# Fitting a two-helix minibinder to a tetracycline repressor

The starting design is a 63-residue minibinder that lays two helices against its target, tetracycline repressor protein class D.

Starting design: MSRSRRSFRDRFRRLRRRFRESLDRVIERNPNSGDFFFVVFASLFYGFFSFLFSAFLDRFDRR

Target: MAQFTKKAIVEAFLELLNEKPLDKITVKEIVDSCGINRNTFYYHFEDIRALLTFVIDGEVERVAAKNADVQSLEEGFIEAARFALSNKRAVYHIYNSVSREELERYLNSIAQEVVRRLAEGLSVTRDVPEPDRELIIDFYKCGLSGMVMAWVGEGMKADPEQMIRSLGALLKGSIASAMEKGRQRAGRKKQ

Predicted structure:
Amino acid sequence: MAQFTKKAIVEAFLELLNEKPLDKITVKEIVDSCGINRNTFYYHFEDIRALLTFVIDGEVERVAAKNADVQSLEEGFIEAARFALSNKRAVYHIYNSVSREELERYLNSIAQEVVRRLAEGLSVTRDVPEPDRELIIDFYKCGLSGMVMAWVGEGMKADPEQMIRSLGALLKGSIASAMEKGRQRAGRKKQ
Amino acid sequence: MSRSRRSFRDRFRRLRRRFRESLDRVIERNPNSGDFFFVVFASLFYGFFSFLFSAFLDRFDRR
């Protein structure tokens, strides 16, 4: 029974977040929307921050339990994308409340770390001179983070799963090919 | 108020750590995988939502 009440509160909260910024959501609106009194809300959550933390913790536990390999990571991504596409207005309200420059810088740092680690997993990369290796990593970092920023800025209209699958198919092996050309460039310098 | 703020930050730090560990395992198990774009995009979308929720909660805590 407590589980049904918490679920109803979460659903009302997410529905309101699709209509207006979190800054404008009140406990009164939530309880009115799901037909409970304030005392029932406060029995479950100290405030709206606790409610949001509960939602996030639930998503974290669900994602963490599934993300043990590439397949689990893919499934987690698809689920997150479907959540975002089903709640575009909620996501967009939050997006409009943050510094675009700080978000871009943060995404760039993630892209650089992940691209570097994947690129350095390729055996050919060891033989590429550092300047060429860094240039290739920077290219993929900027391109991929830029695609995410563009997707958000354009209203999240494109399906991220389709976008990623198409890009993966079109550019399969491209980073390994670029690294191989970097290695061959280094060999020509001996001539 | 500060206690609630610290608890939320601790939870986000744990979330980031768990994601990082999952990413590490994927990379170690599939070093030559054709999943490059999925791993990078999954990481970027995770980072995007993590950033939004963190910044949003920090704004909310200032009230």
């Amino acid at each position: 029974m407590a589980q049904f009440t918490k679920k109803a509160i979460v659903e009302a909260f997410l529905e309101l977040l699709n209509e207006k910024p979190l800054d404008k959501i009140t406990v009164k609106e939530i309880v009115d929307s799901c037909g409970i009194n304030r005392n029932t809300f406060y029995y479950h959550f100290e405030d709206i921050r606790a409610l949001l933390t509960f939602v996030i913790d639930g998503e974290v536990e669900r994602v963490a339990a599934k993300n043990a390999d590439v397949q689990s990571l893919e499934e987690g991504f698809i689920e997150a994308a479907r959540f975002a596409l089903s709640n575009k207005r909620a996501v967009y309200h939050i997006y409009n409340s943050v510094s675009r420059e700080e978000l871009e810088r943060y995404l760039n740092s993630i892209a650089q770390e992940v691209v570097r680690r994947l690129a350095e997993g390729l055996s050919v990369t060891r033989d590429v001179p550092e300047p060429d290796r860094e240039l290739i990593i920077d290219f993929y970092k900027c391109g991929l983070s830029g695609m995410v920023m563009a997707w958000v800025g354009e209203g999240m209209k494109a399906d991220p799963e389709q976008m990623i699958r198409s890009l993966g198919a079109l550019l399969k092996g491209s980073i390994a090919s670029a690294m191989e050309k970097g290695r061959q460039r280094a060999g020509r310098k001996k001539q | 108020m500060s206690r609630s703020r610290r608890s939320f930050r601790d939870r986000f730090r744990r979330l980031r750590r768990r994601f990082r560990e999952s990413l590490d395992r994927v990379i170690e198990r599939n070093p030559n995988s054709g999943d490059f774009f999925f791993v990078v995009f999954a990481s970027l979308f995770y980072g995007f939502f993590s950033f939004l929720f963190s910044a949003f909660l920090d704004r909310f805590d200032r009230r």

The binder's second helix presents a long hydrophobic face, including F37, F41, L44, F45 and F48. Its first helix adds nonpolar contacts and salt bridges to target D57, E113 and R117. All structures and binding effects described here are computed, not measured.

Each step mutates the working design, the best so far, which is initially the starting design.

## The hydrophobic face and its edges

Step 1. What do L23W, F37V and V40W do together?

Prediction: They are predicted to weaken binding greatly and are dropped. Binder L23 and V40 originally meet target V114, V115 and L144, while F37 reaches target L167 and L171. The variant cannot be placed reliably; the tryptophans may crowd the site while valine leaves a gap.

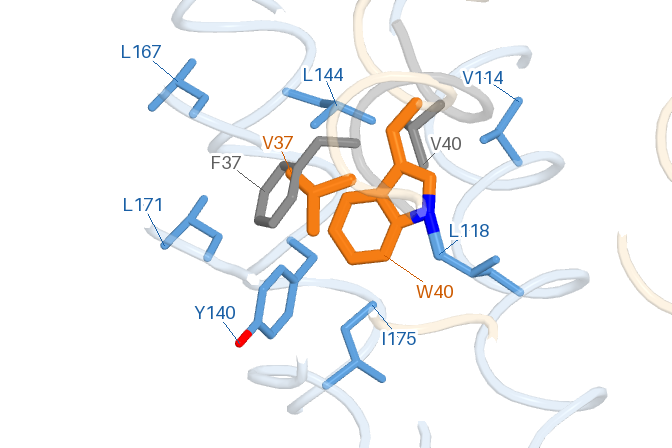
F37V and V40W, with old side chains gray, new ones orange, and target residues including Y140, L144 and L171 blue. Only one of the repeated predictions is pictured each time, with dashes for its possible hydrogen bonds; the description keeps to bonds found in a majority of the models.

Step 2. How does the loop mutation N32E fare?

Prediction: Predicted binding is essentially unchanged, so N32 stays. Asparagine only grazes target L122 and glutamate finds no lasting partner, suggesting little is at stake.

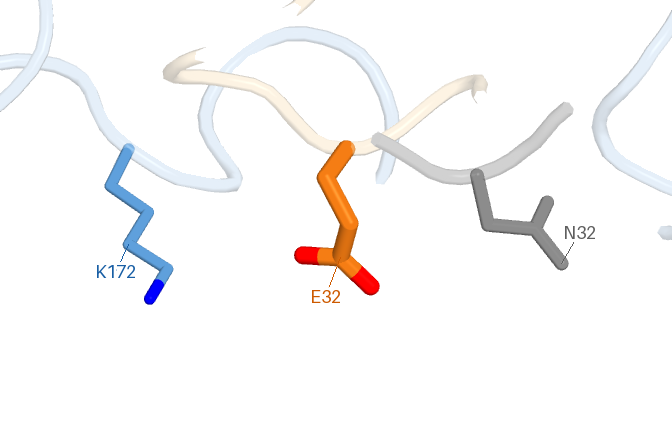
N32E near target K172, with the old binder overlaid on the new pose.

Step 3. What follows from F19L, S22M and D35A?

Prediction: Predicted binding is reduced, and the set is discarded. Beforehand, binder F19 touches target L73, S22 hydrogen-bonds to the target's N67 backbone, and D35 brushes target V70. The new pose is too uncertain to reveal a cause.

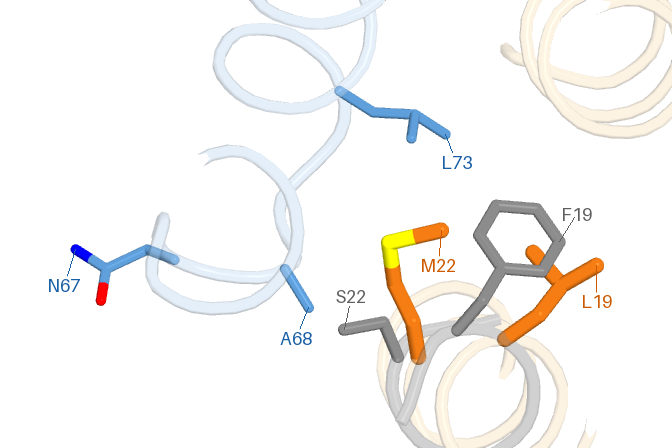
S22M and F19L beside target N67, A68 and L73.

Step 4. What about F48W, F60R and R63M?

Prediction: The trio is predicted to be very damaging and is rejected. Binder F48 originally sits among target V91, Y95, L103 and V152, F60 meets target L22, I48 and R49, and R63 pairs with target D23. No dependable pose emerges, but crowding, charge repulsion and a lost salt bridge are all plausible.

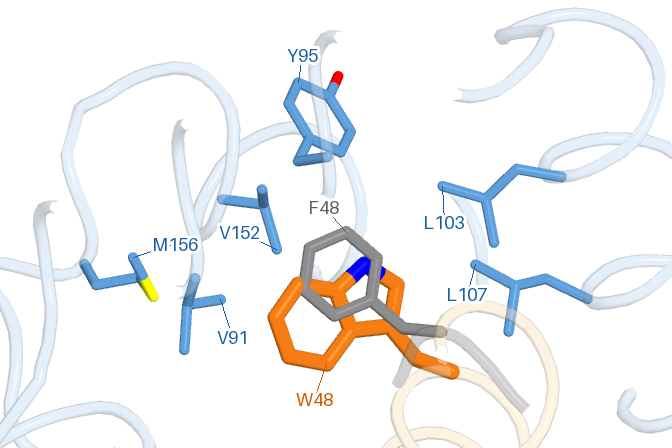
F48W among target V91, Y95, L103 and V152.

Step 5. How do D35L, F48Y and F53L fare?

Prediction: They are predicted to diminish binding sharply and are not kept. The variant's placement is unclear. Tyrosine may bury a hydroxyl in F48's largely nonpolar pocket, and leucine may cover target I56 less well than F53 does.

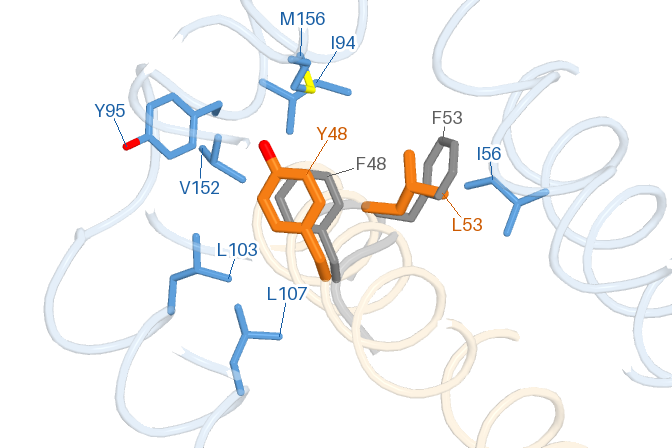
F48Y and F53L with target I56, Y95, L103 and V152.

Step 6. What does F19L do alone?

Prediction: It is predicted to be tolerated, without benefit, so F19 remains. Leucine keeps only a faint contact with target L73. The loss in step 3 therefore probably involves the other mutations.

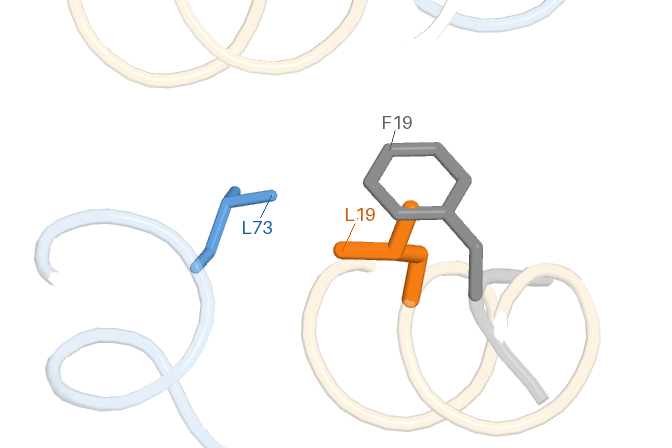
F19L beside target L73.

Step 7. What is the effect of S22T?

Prediction: Predicted binding stays about level, and S22 is retained. Threonine, another small hydroxyl-bearing residue, preserves the hydrogen bond to target N67, while its packing shifts from N67 to target D69 and L73.

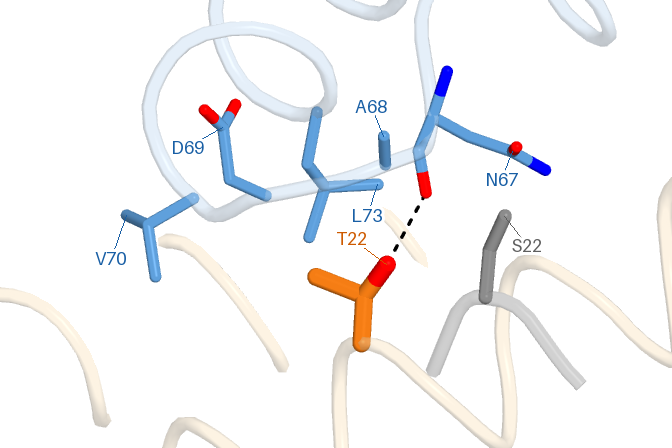
S22T near target N67, D69 and L73.

Step 8. What happens with L44A?

Prediction: It is predicted to weaken binding, so L44 stays. Leucine nestles among target L107, I110, A111, L144, S145 and V148. The alanine variant has no reliable pose, probably because a methyl group cannot fill that space.

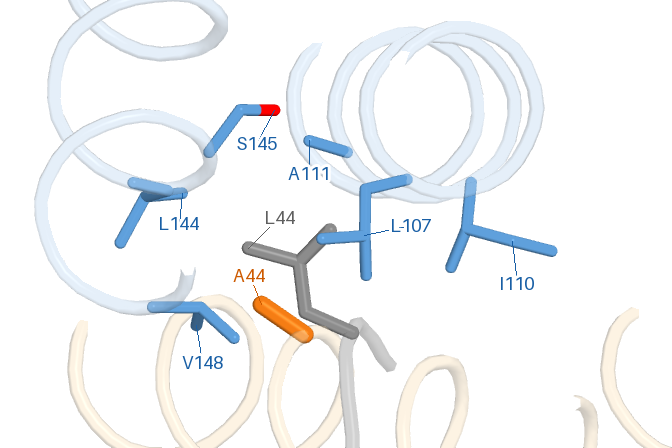
L44A amid target L107, I110, L144 and V148.

Step 9. What comes of I27D, D35L and A42W?

Prediction: Predicted binding is greatly reduced, and none is adopted. Binder I27 originally lies against target R117 and L118, and A42 against target F77. The new arrangement is uncertain; aspartate may sacrifice nonpolar contact, and tryptophan may be too large.

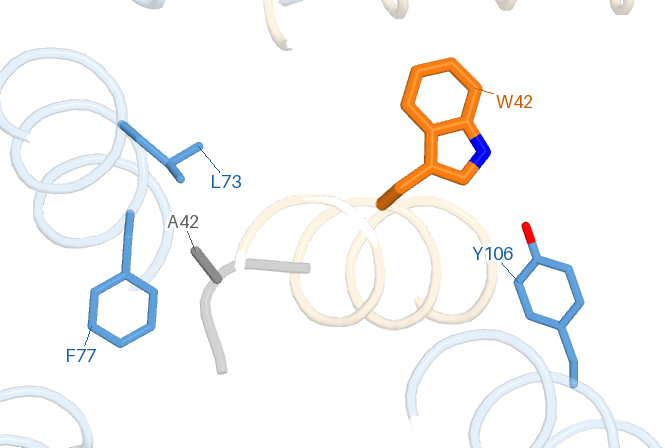
A42W with target L73, F77 and Y106, the variant overlaid on the earlier pose.

## The outer stretch of helix 2 and the loop

Step 10. How do F51I, L52F and R63S fare?

Prediction: They are predicted to weaken binding severely and are set aside. Binder F51 and L52 originally cover a patch including target I94, V98 and Y106, while R63 pairs with target D23. Without a trustworthy pose, disturbed packing and the missing charge are only possible explanations.

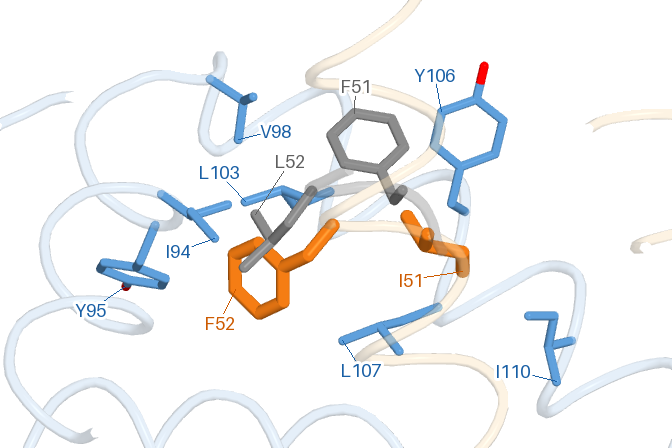
F51I and L52F near target I94, Y95, V98 and Y106.

Step 11. What about R5I, N32E and F60M?

Prediction: They are predicted to strengthen binding, and all three enter the working design. Binder position 5 has no stable contact before or after, and E32 loses asparagine's light touch on target L122. M60 keeps target R49 but gives up L22 and I48. Elsewhere, binder R11 gains a salt bridge to target E61, and binder Y46 meets target V63. These shifts may help, but the mutated residues' own contacts do not explain the gain.

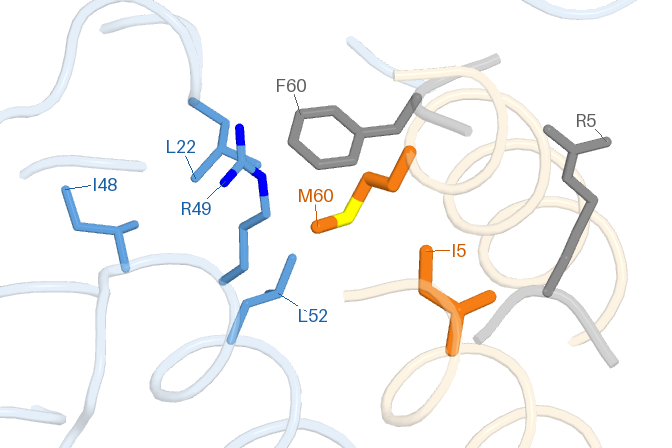
F60M and R5I, shown with target L22, I48, R49 and L52.

Step 12. What does S50E do?

Prediction: It is predicted to boost binding and is carried forward. Serine scarcely reaches target Y106, whereas glutamate hydrogen-bonds to it. The longer side chain probably brings an acceptor within range of the tyrosine hydroxyl, though contacts along helix 1 also shift.

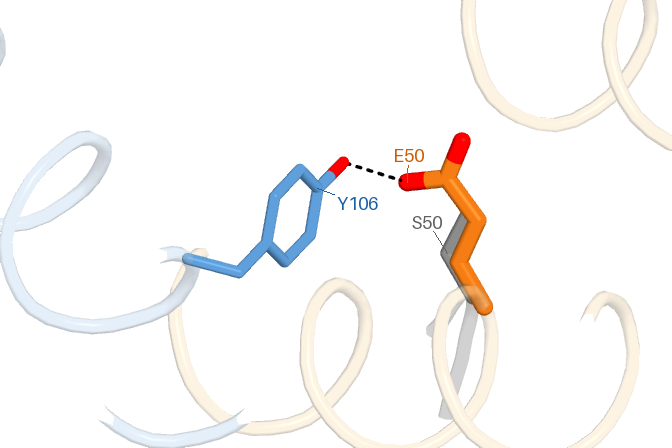
S50E beside target Y106.

Step 13. How does binder L52F fare alone?

Prediction: It is predicted to be highly damaging, so leucine stays. Leucine contacts target I94, Y95 and V98; phenylalanine instead meets A90, V91 and I94. Binder R11 also loses its bridge to target E61. The rigid, bulky ring may nudge the binder out of position, which could also contribute to step 10.

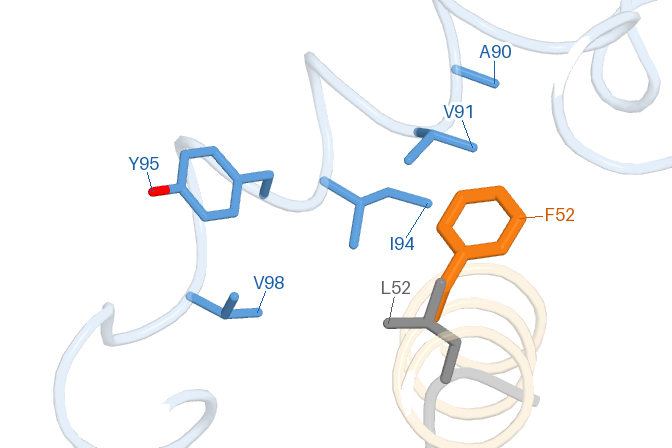
L52F among target A90, V91, I94, Y95 and V98.

## Contacts along both helices

Step 14. What follows from D35A, A42E and L52I?

Prediction: Predicted binding is improved, and the working design takes all three. A35 loosens contact with target V70 but removes a negative charge near target E74, plausibly easing repulsion. E42 keeps target F77 and adds G76, while binder Y46 gains a hydrogen bond to target E59. I52 rests on target V91 and I94. It leaves Y95 and V98 just as phenylalanine does, so bulk seems a likelier explanation for step 13 than those lost contacts. No single mutation can be credited here.

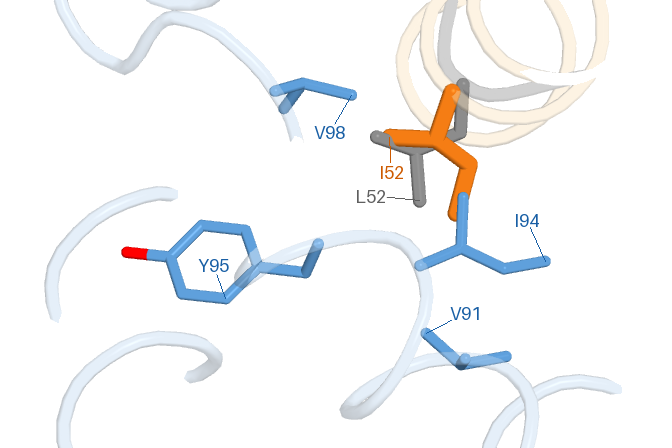
L52I with target V91, I94, Y95 and V98.

Step 15. What is the effect of M1R, R11F and R25N?

Prediction: They are predicted to diminish binding greatly and are discarded. F11 still touches target D57 but cannot form arginine's salt bridges to D57 and E61. N25 loses contact with target A68, binder position 1 remains unengaged, and binder Y46 loses its bond to target E59. The missing salt bridges are a likely cause, although R11F is not tested alone.

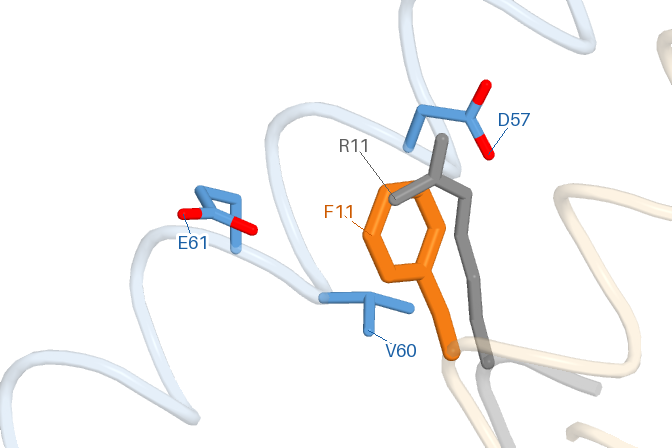
R11F near target D57, V60 and E61.

Step 16. What happens with F36M?

Prediction: Predicted binding is reduced, so F36 stays. Its ring spans target V114, V115, L118, L144 and I175, while methionine keeps only L118. A slim, flexible chain apparently fills this broad pocket less well.

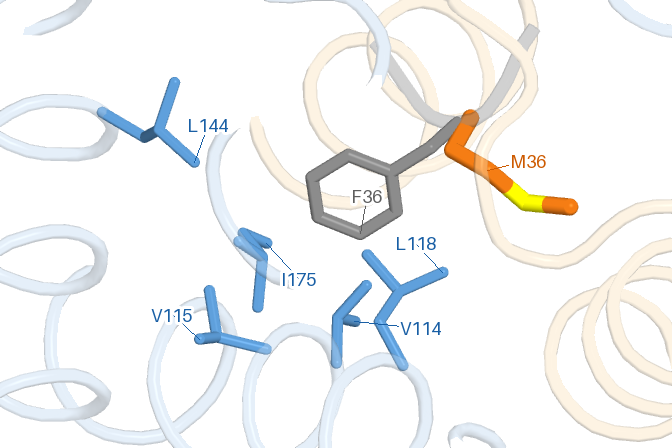
F36M among target V114, V115, L118, L144 and I175.

## The whole interface

The best design is the working design from step 14, carrying R5I, N32E, D35A, A42E, S50E, L52I and F60M. Its predicted binding is much improved over the start, and its interface is modelled with confidence.

Final design: MSRSIRSFRDRFRRLRRRFRESLDRVIERNPESGAFFFVVFESLFYGFFEFIFSAFLDRMDRR

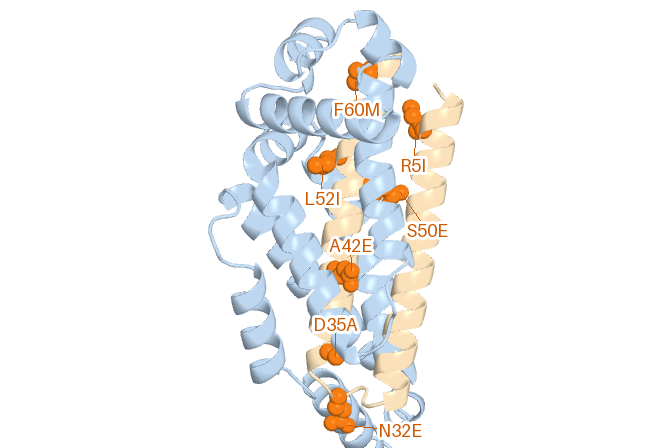
The final complex, with the target pale blue, the binder pale orange and side chains that differ from the start as orange spheres.

The predictions favor a closely fitted hydrophobic face on helix 2. Single mutations support an aromatic ring at binder position 36, leucine over alanine at 44, and an aliphatic side chain over phenylalanine at 52. Binder F37, F41, F45, F48 and F51 complete this face, though their importance is inferred from contacts and, for some, combined mutations.

Around that core, the predictions favor matched polar partners: glutamate at binder position 50 for target Y106, and probably arginine at 11 for target D57 and E61, with a small neutral residue at 35 near target E74. They argue against hollowing out the core, adding larger rings at already packed positions, and removing charges that pair with the target.